# Optimizing a nanobody against a Gammaproteobacterial peptidoglycan-binding protein

Target, a peptidoglycan-binding protein from Gammaproteobacteria (possibly one domain of it): MEGLIIDVPRGVTQIGALDVVTLNRGRRDGLLEGNVLAVIKTGETVRDRQTGEPLKIPDEAAGWLMVFRSYDRLSYGLVLKATRSLAVLDKVRNP

Starting nanobody, with residues counted sequentially along the chain: QVQLVESGGGLVQAGGSLRLSCAASESLSSLILVGWFRQAPGPEREFVATILISNSVTYYRNSVKGRFTISRDNAKNTVYLQMNNMKPEDTAVYYCAAVAEISTNPNRPKRYWGQGTQVTVSS

A model of the two together, with the target as the first chain:
């Protein structure tokens, strides 16, 4: 299962432990209350200025969350740990 | 407004056991989640264990899995952390944390912390 954070609390400078995020995956995607997901910052693809070749910067783990409420197509997750501030469009996946 | 009172901390020898208690000032059924965090001397508070109130699903940090057990007693509005086979690395101040939903906004849960209880594991 792979999805995205689509909403985060407003007015908070850093999203971290015990903050709530909204995910674009739910029960239809097999996501149940109590499931734990990794949060991933996707690396950019950059171009090698000498060869023109696209180069992928590796993805980085940024935290974990636990789903505490799941609907058909969306869910709410509670952040357990964040090593970087979490944001909308951060990827979530099974650990 | 929820108050959390921790108890059960103390000094224990390596390999020993302690049970921490977190008494909540209101029914556990009004909470989304209760968990334990700990802070050693130095940087950050780290996650230890959590229990989701709706279905009792638990989750543990890897380093305590199999040694620590989180549980609850609804009649006493209390969550426990049973800590077995303790190691010096478990030495920390342990904090109970709880999350309750604000009644009109599900993505703004209110968070509560206890005052902490010291756990010291001697070798």
């Amino acid at each position: 299962m792979e999805g995205l954070i689509i909403d985060v609390p407003r007015g908070v400078t850093q999203i971290g432990a015990l903050d709530v995020v909204t995910l674009n995956r739910g029960r239809r995607d097999g996501l149940l209350e109590g499931n734990v997901l990794a949060v991933i910052k996707t690396g950019e693809t950059v171009r090698d200025r000498q060869t023109g070749e696209p180069l992928k910067i590796p993805d980085e783990a940024a935290g974990w969350l636990m789903v505490f409420r799941s609907y058909d197509r969306l869910s709410y997750g509670l952040v357990l740990k964040a090593t970087r501030s979490l944001a909308v469009l951060d990827k979530v996946r099974n650990p | 407004q929820v108050q959390l009172v921790e108890s059960g901390g103390g000094l224990v020898q390596a390999g020993g056991s302690l049970r921490l208690s977190c008494a909540a000032s209101e029914s556990l059924s009004s909470l989304i989640l209760v968990g334990w965090f700990r802070q050693a001397p130095g940087p950050e508070r780290e996650f230890v264990a959590t229990i989701l109130i709706s279905n009792s699903v638990t989750y543990y940090r890897n380093s305590v899995k199999g040694r620590f057990t989180i549980s609850r007693d609804n009649a006493k509005n209390t969550v426990y952390l049973q800590m077995n086979n303790m190691k010096p690395e478990d030495t920390a101040v342990y904090y109970c944390a709880a999350v309750a939903e604000i009644s009109t906004n599900p993505n703004r849960p209110k968070r509560y912390w206890g005052q902490g209880t010291q756990v010291t594991v001697s070798s």

Every structure and every outcome below comes from computation on the modelled interface; nothing here has been measured at the bench.

## Asn55His/Ala97Trp/Pro106Tyr/Asn107Met

This quadruple mutant is computed to be highly unfavorable, and the starting design remains the current lead. In that design, Asn55 in CDR2 hydrogen-bonds to the backbone of target Glu33. The other three positions are in CDR3 and make only marginal contact: Ala97 with target Leu18, Pro106 with Arg69 and Asn107 with Val20. The model finds no placement of the mutant that can be trusted, so the new contacts can't be read. One likely factor is bulk, since three small or medium CDR3 residues become large together, but the four substitutions can't be separated.

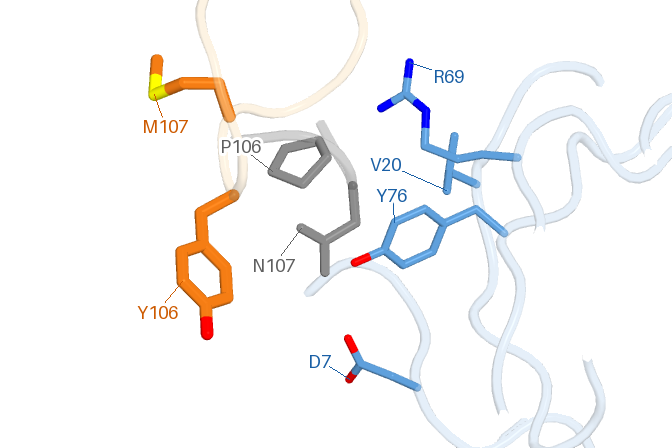
Close-up of Pro106Tyr and Asn107Met laid onto the earlier design's pose, with target residues Asp7, Val20, Arg69 and Tyr76; the old side chains are gray, the new ones orange and the target's residues blue. In every panel, a dashed line is a polar contact in that particular model; the text follows the consensus of the predictions, so the two can differ.

## Asn55Tyr/Arg111His

By the model, this double mutant is much less likely to bind, so the current lead is unchanged. Asn55 again starts with its hydrogen bond to the backbone of Glu33. Arg111, in CDR3, packs on target Leu18 and forms a salt bridge with target Asp19. No reliable pose emerges for the mutant. Histidine is mostly uncharged at neutral pH, so a weakened attraction to Asp19 may contribute, alongside whatever the tyrosine does at position 55.

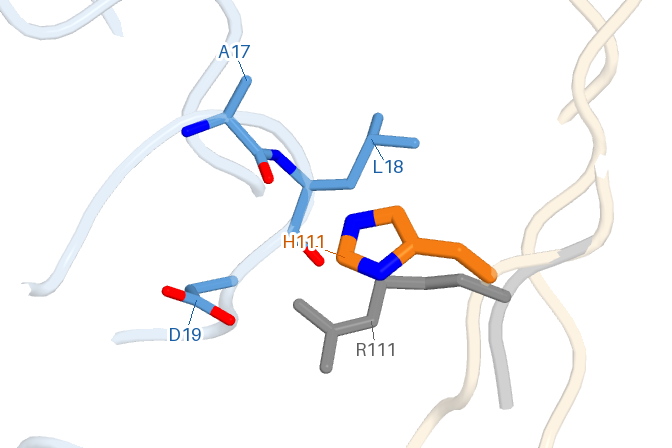
Close-up of Arg111His laid onto the earlier design's pose, with target residues Ala17, Leu18 and Asp19.

## Glu101Asp/Arg111Trp

The score puts this mutant below the current lead, by a plain rather than a drastic margin, and neither substitution is kept. Glu101 in CDR3 starts in a salt bridge with target Arg69; Asp101 has no lasting contact with the target. Trp111 packs on target Leu78, whereas Arg111 had held Leu18 and Asp19. Two salt bridges disappear together. Aspartate keeps the negative charge but is shorter, which may be why it no longer reaches Arg69.

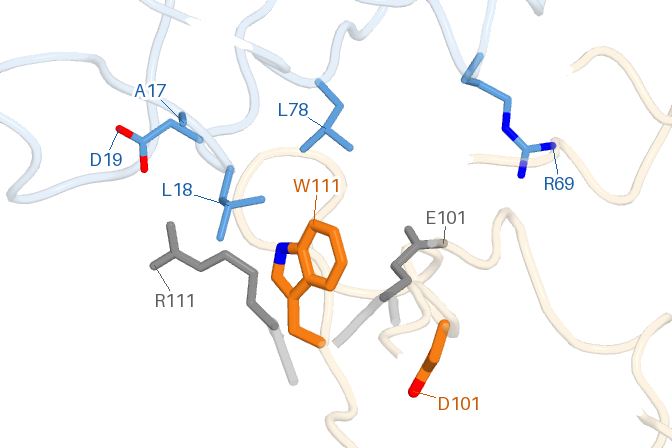
Close-up of Glu101Asp and Arg111Trp, with target residues Ala17, Leu18, Asp19, Arg69 and Leu78.

## Tyr59Phe/Arg111His

Computed binding goes down sharply, and the current lead stays in place. Tyr59 in CDR2 packs on target Val36, Met66 and Leu80, while Arg111 has its usual contacts with Leu18 and Asp19. The mutant's pose is too uncertain to interpret. Phenylalanine keeps the aromatic ring and loses only the hydroxyl, so the loss of positive charge at 111 is a plausible contributor, though the pair doesn't prove it.

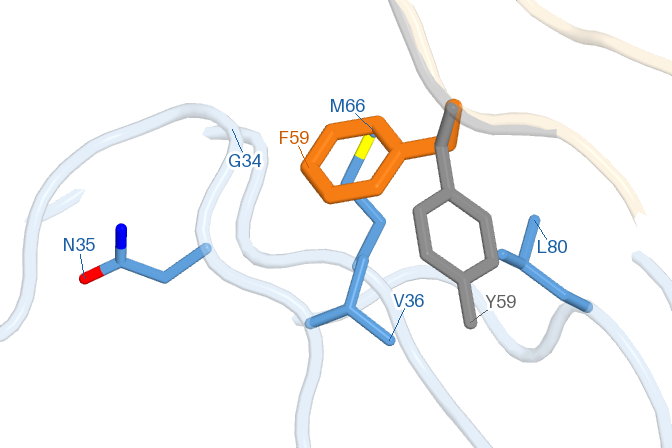
Close-up of Tyr59Phe laid onto the earlier design's pose, with target residues Gly34, Asn35, Val36, Met66 and Leu80.

## Tyr59Trp/Arg111Ile

This mutant is predicted to be damaging, to a moderate degree, and is not carried forward. Trp59 packs on the same three target residues as Tyr59: Val36, Met66 and Leu80. The clearer change is at 111, where isoleucine only grazes Leu18 and Leu78 and the salt bridge with Asp19 is gone. Elsewhere, Thr50 loses Met66 and Pro109 loses Val20, while Ile32, Arg45 and Val99 each gain a contact. An uncharged side chain can't replace arginine's attraction to Asp19, which probably accounts for part of the drop.

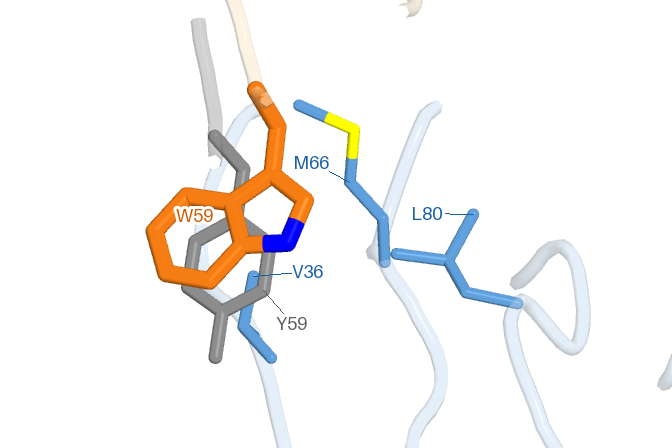
Close-up of Tyr59Trp, with target residues Val36, Met66 and Leu80.

## Leu33Ile/Pro109Val

This double mutant is superior by a wide margin in the score, and it becomes the current lead with both substitutions. The direct contacts hardly change: residue 33 in CDR1 still packs on target Leu78, and residue 109 in CDR3 still packs on target Val20. Around them, Pro106 now packs on Phe68 and Arg111 adds a hydrogen bond to the backbone of Leu18, while Tyr59 gives up Met66. Both new side chains are nonpolar and suit these greasy neighbors, but so were the old ones. The contacts don't account for the size of the gain or show which substitution matters more.

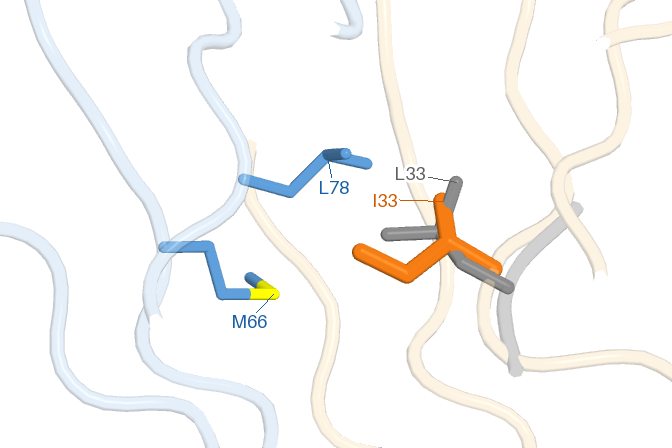
Close-up of Leu33Ile, with target residues Met66 and Leu78.

## Ile33Leu/Leu52Ile/Ile53Trp/Val57Ile

Relative to the new lead, this mutant is computed to be very unfavorable, and all four substitutions are dropped. Ile33Leu restores the starting residue at a position that touches Leu78. The other three are in CDR2: Leu52 packs on target Glu33 and Phe68, Val57 packs on Gly34, and Ile53 has no steady contact. The mutant has no dependable pose. Extra bulk at 53 and 57 may crowd this loop, but no single change can be blamed.

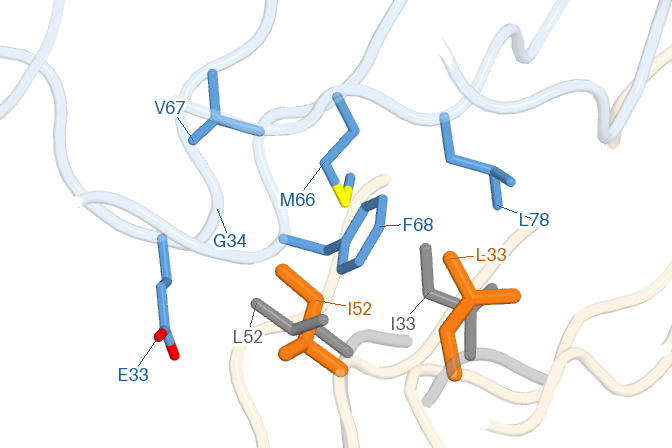
Close-up of Ile33Leu and Leu52Ile, with target residues Glu33, Gly34, Met66, Val67, Phe68 and Leu78.

## Val57Ile/Tyr59Ala/Ala97Ser/Arg111Leu

The model rates this mutant far less likely to bind, and the current lead holds. Before the change, Val57 packs on Gly34, Tyr59 on Val36 and Leu80, and Ala97 lightly touches Leu18. Arg111 packs on Leu18, hydrogen-bonds to its backbone and forms the salt bridge with Asp19. No trustworthy arrangement of the mutant is available. Alanine removes tyrosine's aromatic ring and leucine removes arginine's charge, so two useful interactions are probably lost at once.

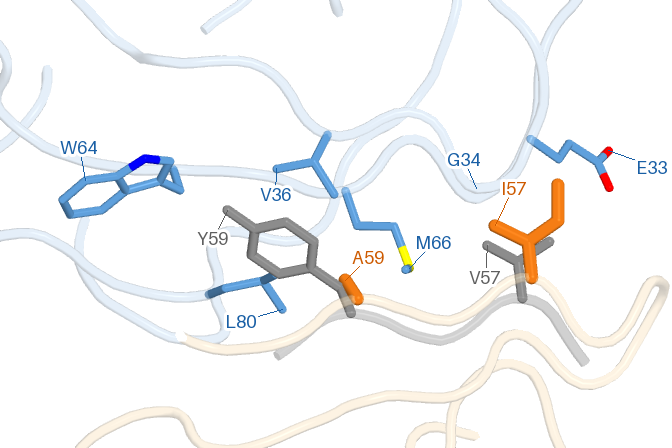
Close-up of Val57Ile and Tyr59Ala, with target residues Glu33, Gly34, Val36, Trp64, Met66 and Leu80.

## Leu52Val/Val109Leu

These two substitutions are together predicted to be severely damaging, and neither is kept. Leu52 packs on target Glu33 and Phe68, and Val109 packs on target Val20. The model can't place the mutant with confidence. All the side chains involved are nonpolar, so polarity is not the issue. Size may be: valine is smaller than leucine at 52, and leucine is larger than valine at 109.

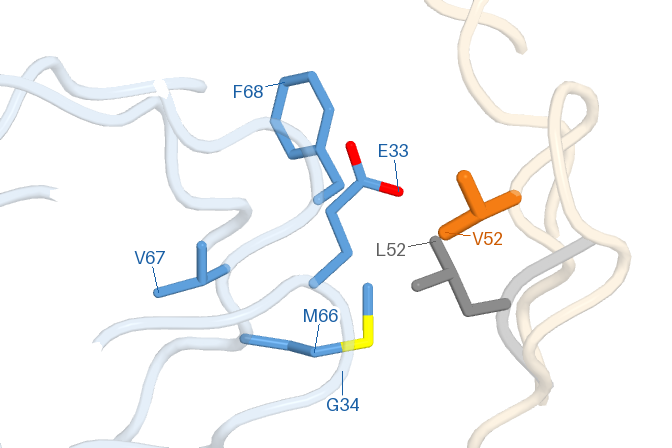
Close-up of Leu52Val, with target residues Glu33, Gly34, Met66, Val67 and Phe68.

## Ile32Trp/Leu52Ile

Despite a richer set of direct contacts, this mutant is far inferior by the score, and the current lead survives. In CDR1, Ile32 packs on Phe68 alone, while Trp32 reaches Phe68, Arg69 and Tyr76. Ile52 keeps Glu33 and Phe68 and adds Met66. The costs appear elsewhere: Glu101 loses its salt bridge with Arg69, and Val99 shifts from Leu78 to Val20 and Phe68. The large tryptophan may push neighboring CDR3 residues out of place, an inference that rests on those shifts.

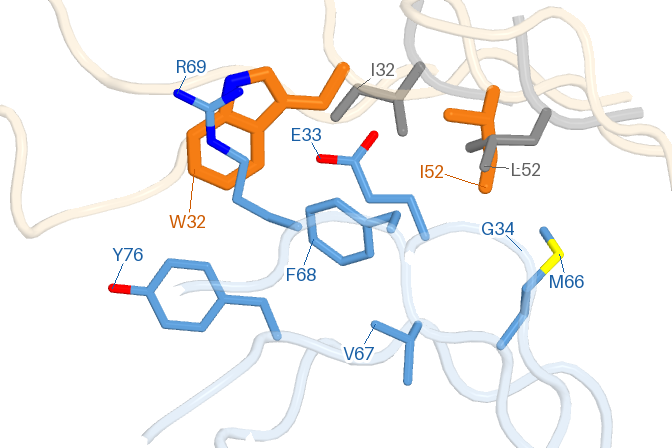
Close-up of Ile32Trp and Leu52Ile, with target residues Glu33, Gly34, Met66, Val67, Phe68, Arg69 and Tyr76.

## Val57His/Pro106Met

Computed binding goes down heavily here too, so both substitutions are discarded. Yet His57 still packs on Gly34 and gains a hydrogen bond to its backbone, and Met106 packs on Phe68, Arg69 and Tyr76 just as Pro106 does. The listed contacts don't explain the result. One possibility is that methionine, more flexible than proline, pays a cost in being held still, but a contact list can't show that.

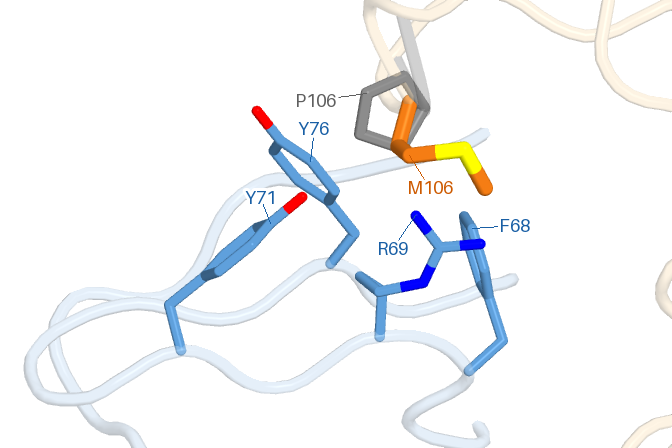
Close-up of Pro106Met, with target residues Phe68, Arg69, Tyr71 and Tyr76.

## Ile32Leu/Thr50Leu

This pair is computed to be strongly unfavorable, and the current lead is unaffected. Ile32 packs on Phe68, and Thr50 in CDR2 packs on Met66 and Leu80. The mutant yields no pose worth interpreting. Leucine is nonpolar enough for both sites, but it is larger than threonine, so crowding at position 50 is a reasonable suspicion, not a demonstrated cause.

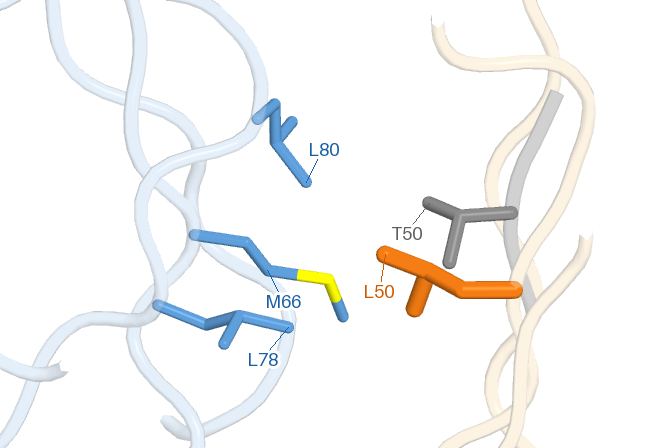
Close-up of Thr50Leu, with target residues Met66, Leu78 and Leu80.

## Ile32Phe/Ile33Val/Val99Gln/Asn107Asp

By the model, this mutant is much less likely to bind, and none of its changes enters the lead. Ile32 packs on Phe68, Ile33 and Val99 both pack on Leu78, and Asn107 packs on Tyr76. Again, the mutant's position on the target is unreliable. Val99Gln places a polar side chain beside nonpolar Leu78, a likely penalty, although three other substitutions come with it.

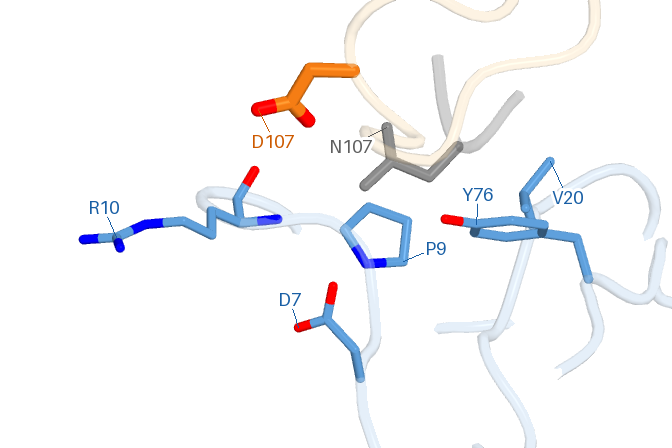
Close-up of Asn107Asp laid onto the earlier design's pose, with target residues Asp7, Pro9, Arg10, Val20 and Tyr76.

## Glu101Pro/Arg111Ile

The score drops steeply for this double mutant, leaving the current lead as it was. Glu101 has its salt bridge with Arg69, and Arg111 has its packing on Leu18, its hydrogen bond to the Leu18 backbone and its salt bridge with Asp19. No firm pose is predicted for the mutant. Proline and isoleucine are both uncharged, so neither salt bridge can form, which probably hurts.

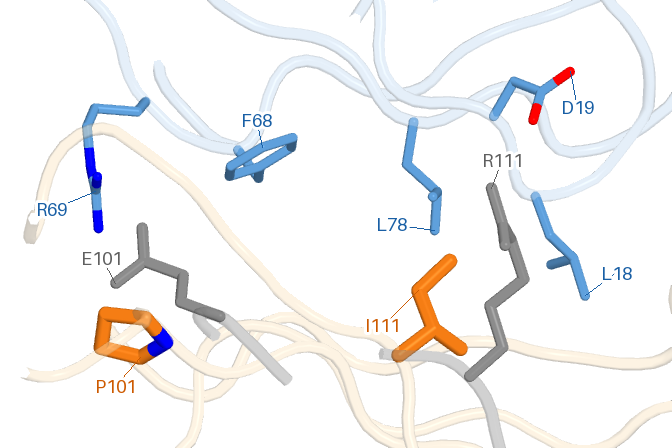
Close-up of Glu101Pro and Arg111Ile, with target residues Leu18, Asp19, Phe68, Arg69 and Leu78.

## Tyr59Trp/Ala97Gly

This mutant is predicted to be disadvantageous, though not drastically, and the lead keeps Tyr59 and Ala97. Trp59 packs on Val36 and Leu80, exactly as Tyr59 does. Gly97 loses the faint touch on Leu18 that Ala97 had, while Ile33 gains packing on Met66. These small differences don't clearly explain the decline. Glycine's added backbone flexibility in CDR3 is one candidate.

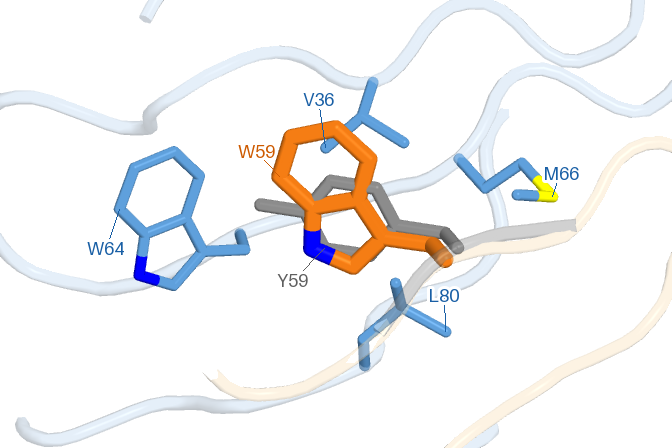
Close-up of Tyr59Trp, with target residues Val36, Trp64, Met66 and Leu80.

## Asn107Ala/Arg111Lys

This double mutant is computed to be favorable, a plain improvement, and both substitutions join the current lead. Ala107 still packs on target Tyr76. Lys111 still packs on Leu18 and keeps the salt bridge with Asp19, though the hydrogen bond to the Leu18 backbone is lost. Lysine preserves the positive charge, which plausibly explains why this replacement for arginine is tolerated. The source of the gain itself is unclear.

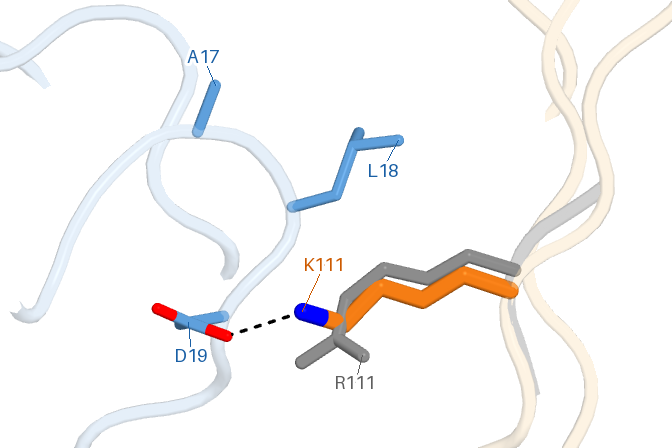
Close-up of Arg111Lys, with target residues Ala17, Leu18 and Asp19.

## Val57Ala/Glu101Ala/Ile102Asp/Ser103Gly

The four substitutions together are predicted to be advantageous, again by a plain margin, and all of them enter the lead. Ala57 still packs on Gly34. Ala101 gives up the salt bridge with Arg69, while residues 102 and 103 have no steady target contact before or after. Val99 loses Leu18 and Pro106 loses Phe68, but Lys111 gains a hydrogen bond to the Leu18 backbone. The contacts don't explain the net gain; they do suggest that the Arg69 salt bridge is dispensable in this context.

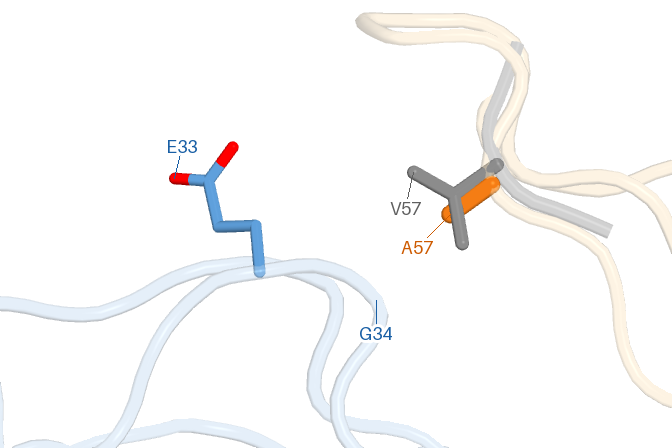
Close-up of Val57Ala, with target residues Glu33 and Gly34.

## The overall best design

The best design is this last lead, predicted to be far better than the start. It carries Leu33Ile, Val57Ala, Glu101Ala, Ile102Asp, Ser103Gly, Asn107Ala, Pro109Val and Arg111Lys.

Final nanobody: QVQLVESGGGLVQAGGSLRLSCAASESLSSLIIVGWFRQAPGPEREFVATILISNSATYYRNSVKGRFTISRDNAKNTVYLQMNNMKPEDTAVYYCAAVAADGTNPARVKKYWGQGTQVTVSS

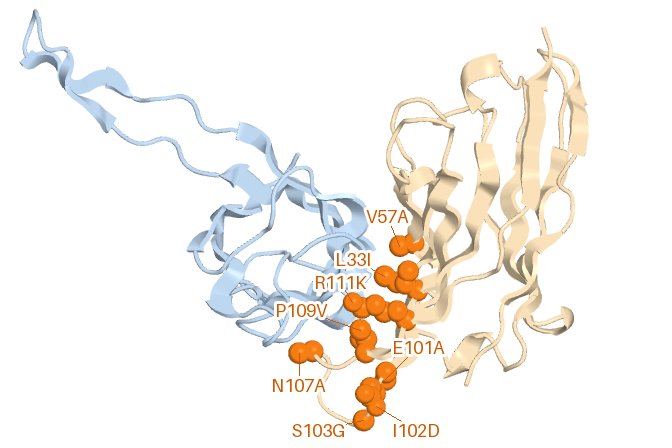
The whole final complex, with the target in pale blue, the binder in pale orange and the side chains that differ from the start as orange spheres.

## What this target wants from a binder

The predictions favor a mostly nonpolar surface with one well-placed positive charge. Binder residues 32, 33, 52, 99 and 109 face target residues such as Leu78, Phe68 and Val20, and the final design fills them with Ile, Ile, Leu, Val and Val. Shape seems to count as much as greasiness: every tested replacement at 32 and 52 accompanies a large loss, even among nonpolar side chains, and so does leucine at 109.

At 111, the predictions favor a full positive charge near target Asp19. Arginine and lysine appear in the successive leads, while every mutant with His, Trp, Ile or Leu there scores worse. Each had a partner substitution, so the pattern is suggestive, not proven.

In CDR2, Asn55 is best kept for its hydrogen bond to the Glu33 backbone, and Tyr59 for its packing on Val36 and Leu80; no mutant that changes either one improves. Thr50 is also worth keeping, on the evidence of a single paired test. Position 57, against Gly34, appears to prefer a small side chain: alanine occurs in an improved mutant, isoleucine and histidine only in much poorer ones.

In CDR3, the predictions advise against large residues at 97, 106 and 107, whereas alanine at 107 is compatible with improvement. Glu101 looks replaceable: alanine there is part of a gain, though aspartate and proline, both paired with changes at Arg111, are not. Finally, adding contacts is no guarantee: Ile32Trp/Leu52Ile touches more of the target and is still predicted to bind far less well.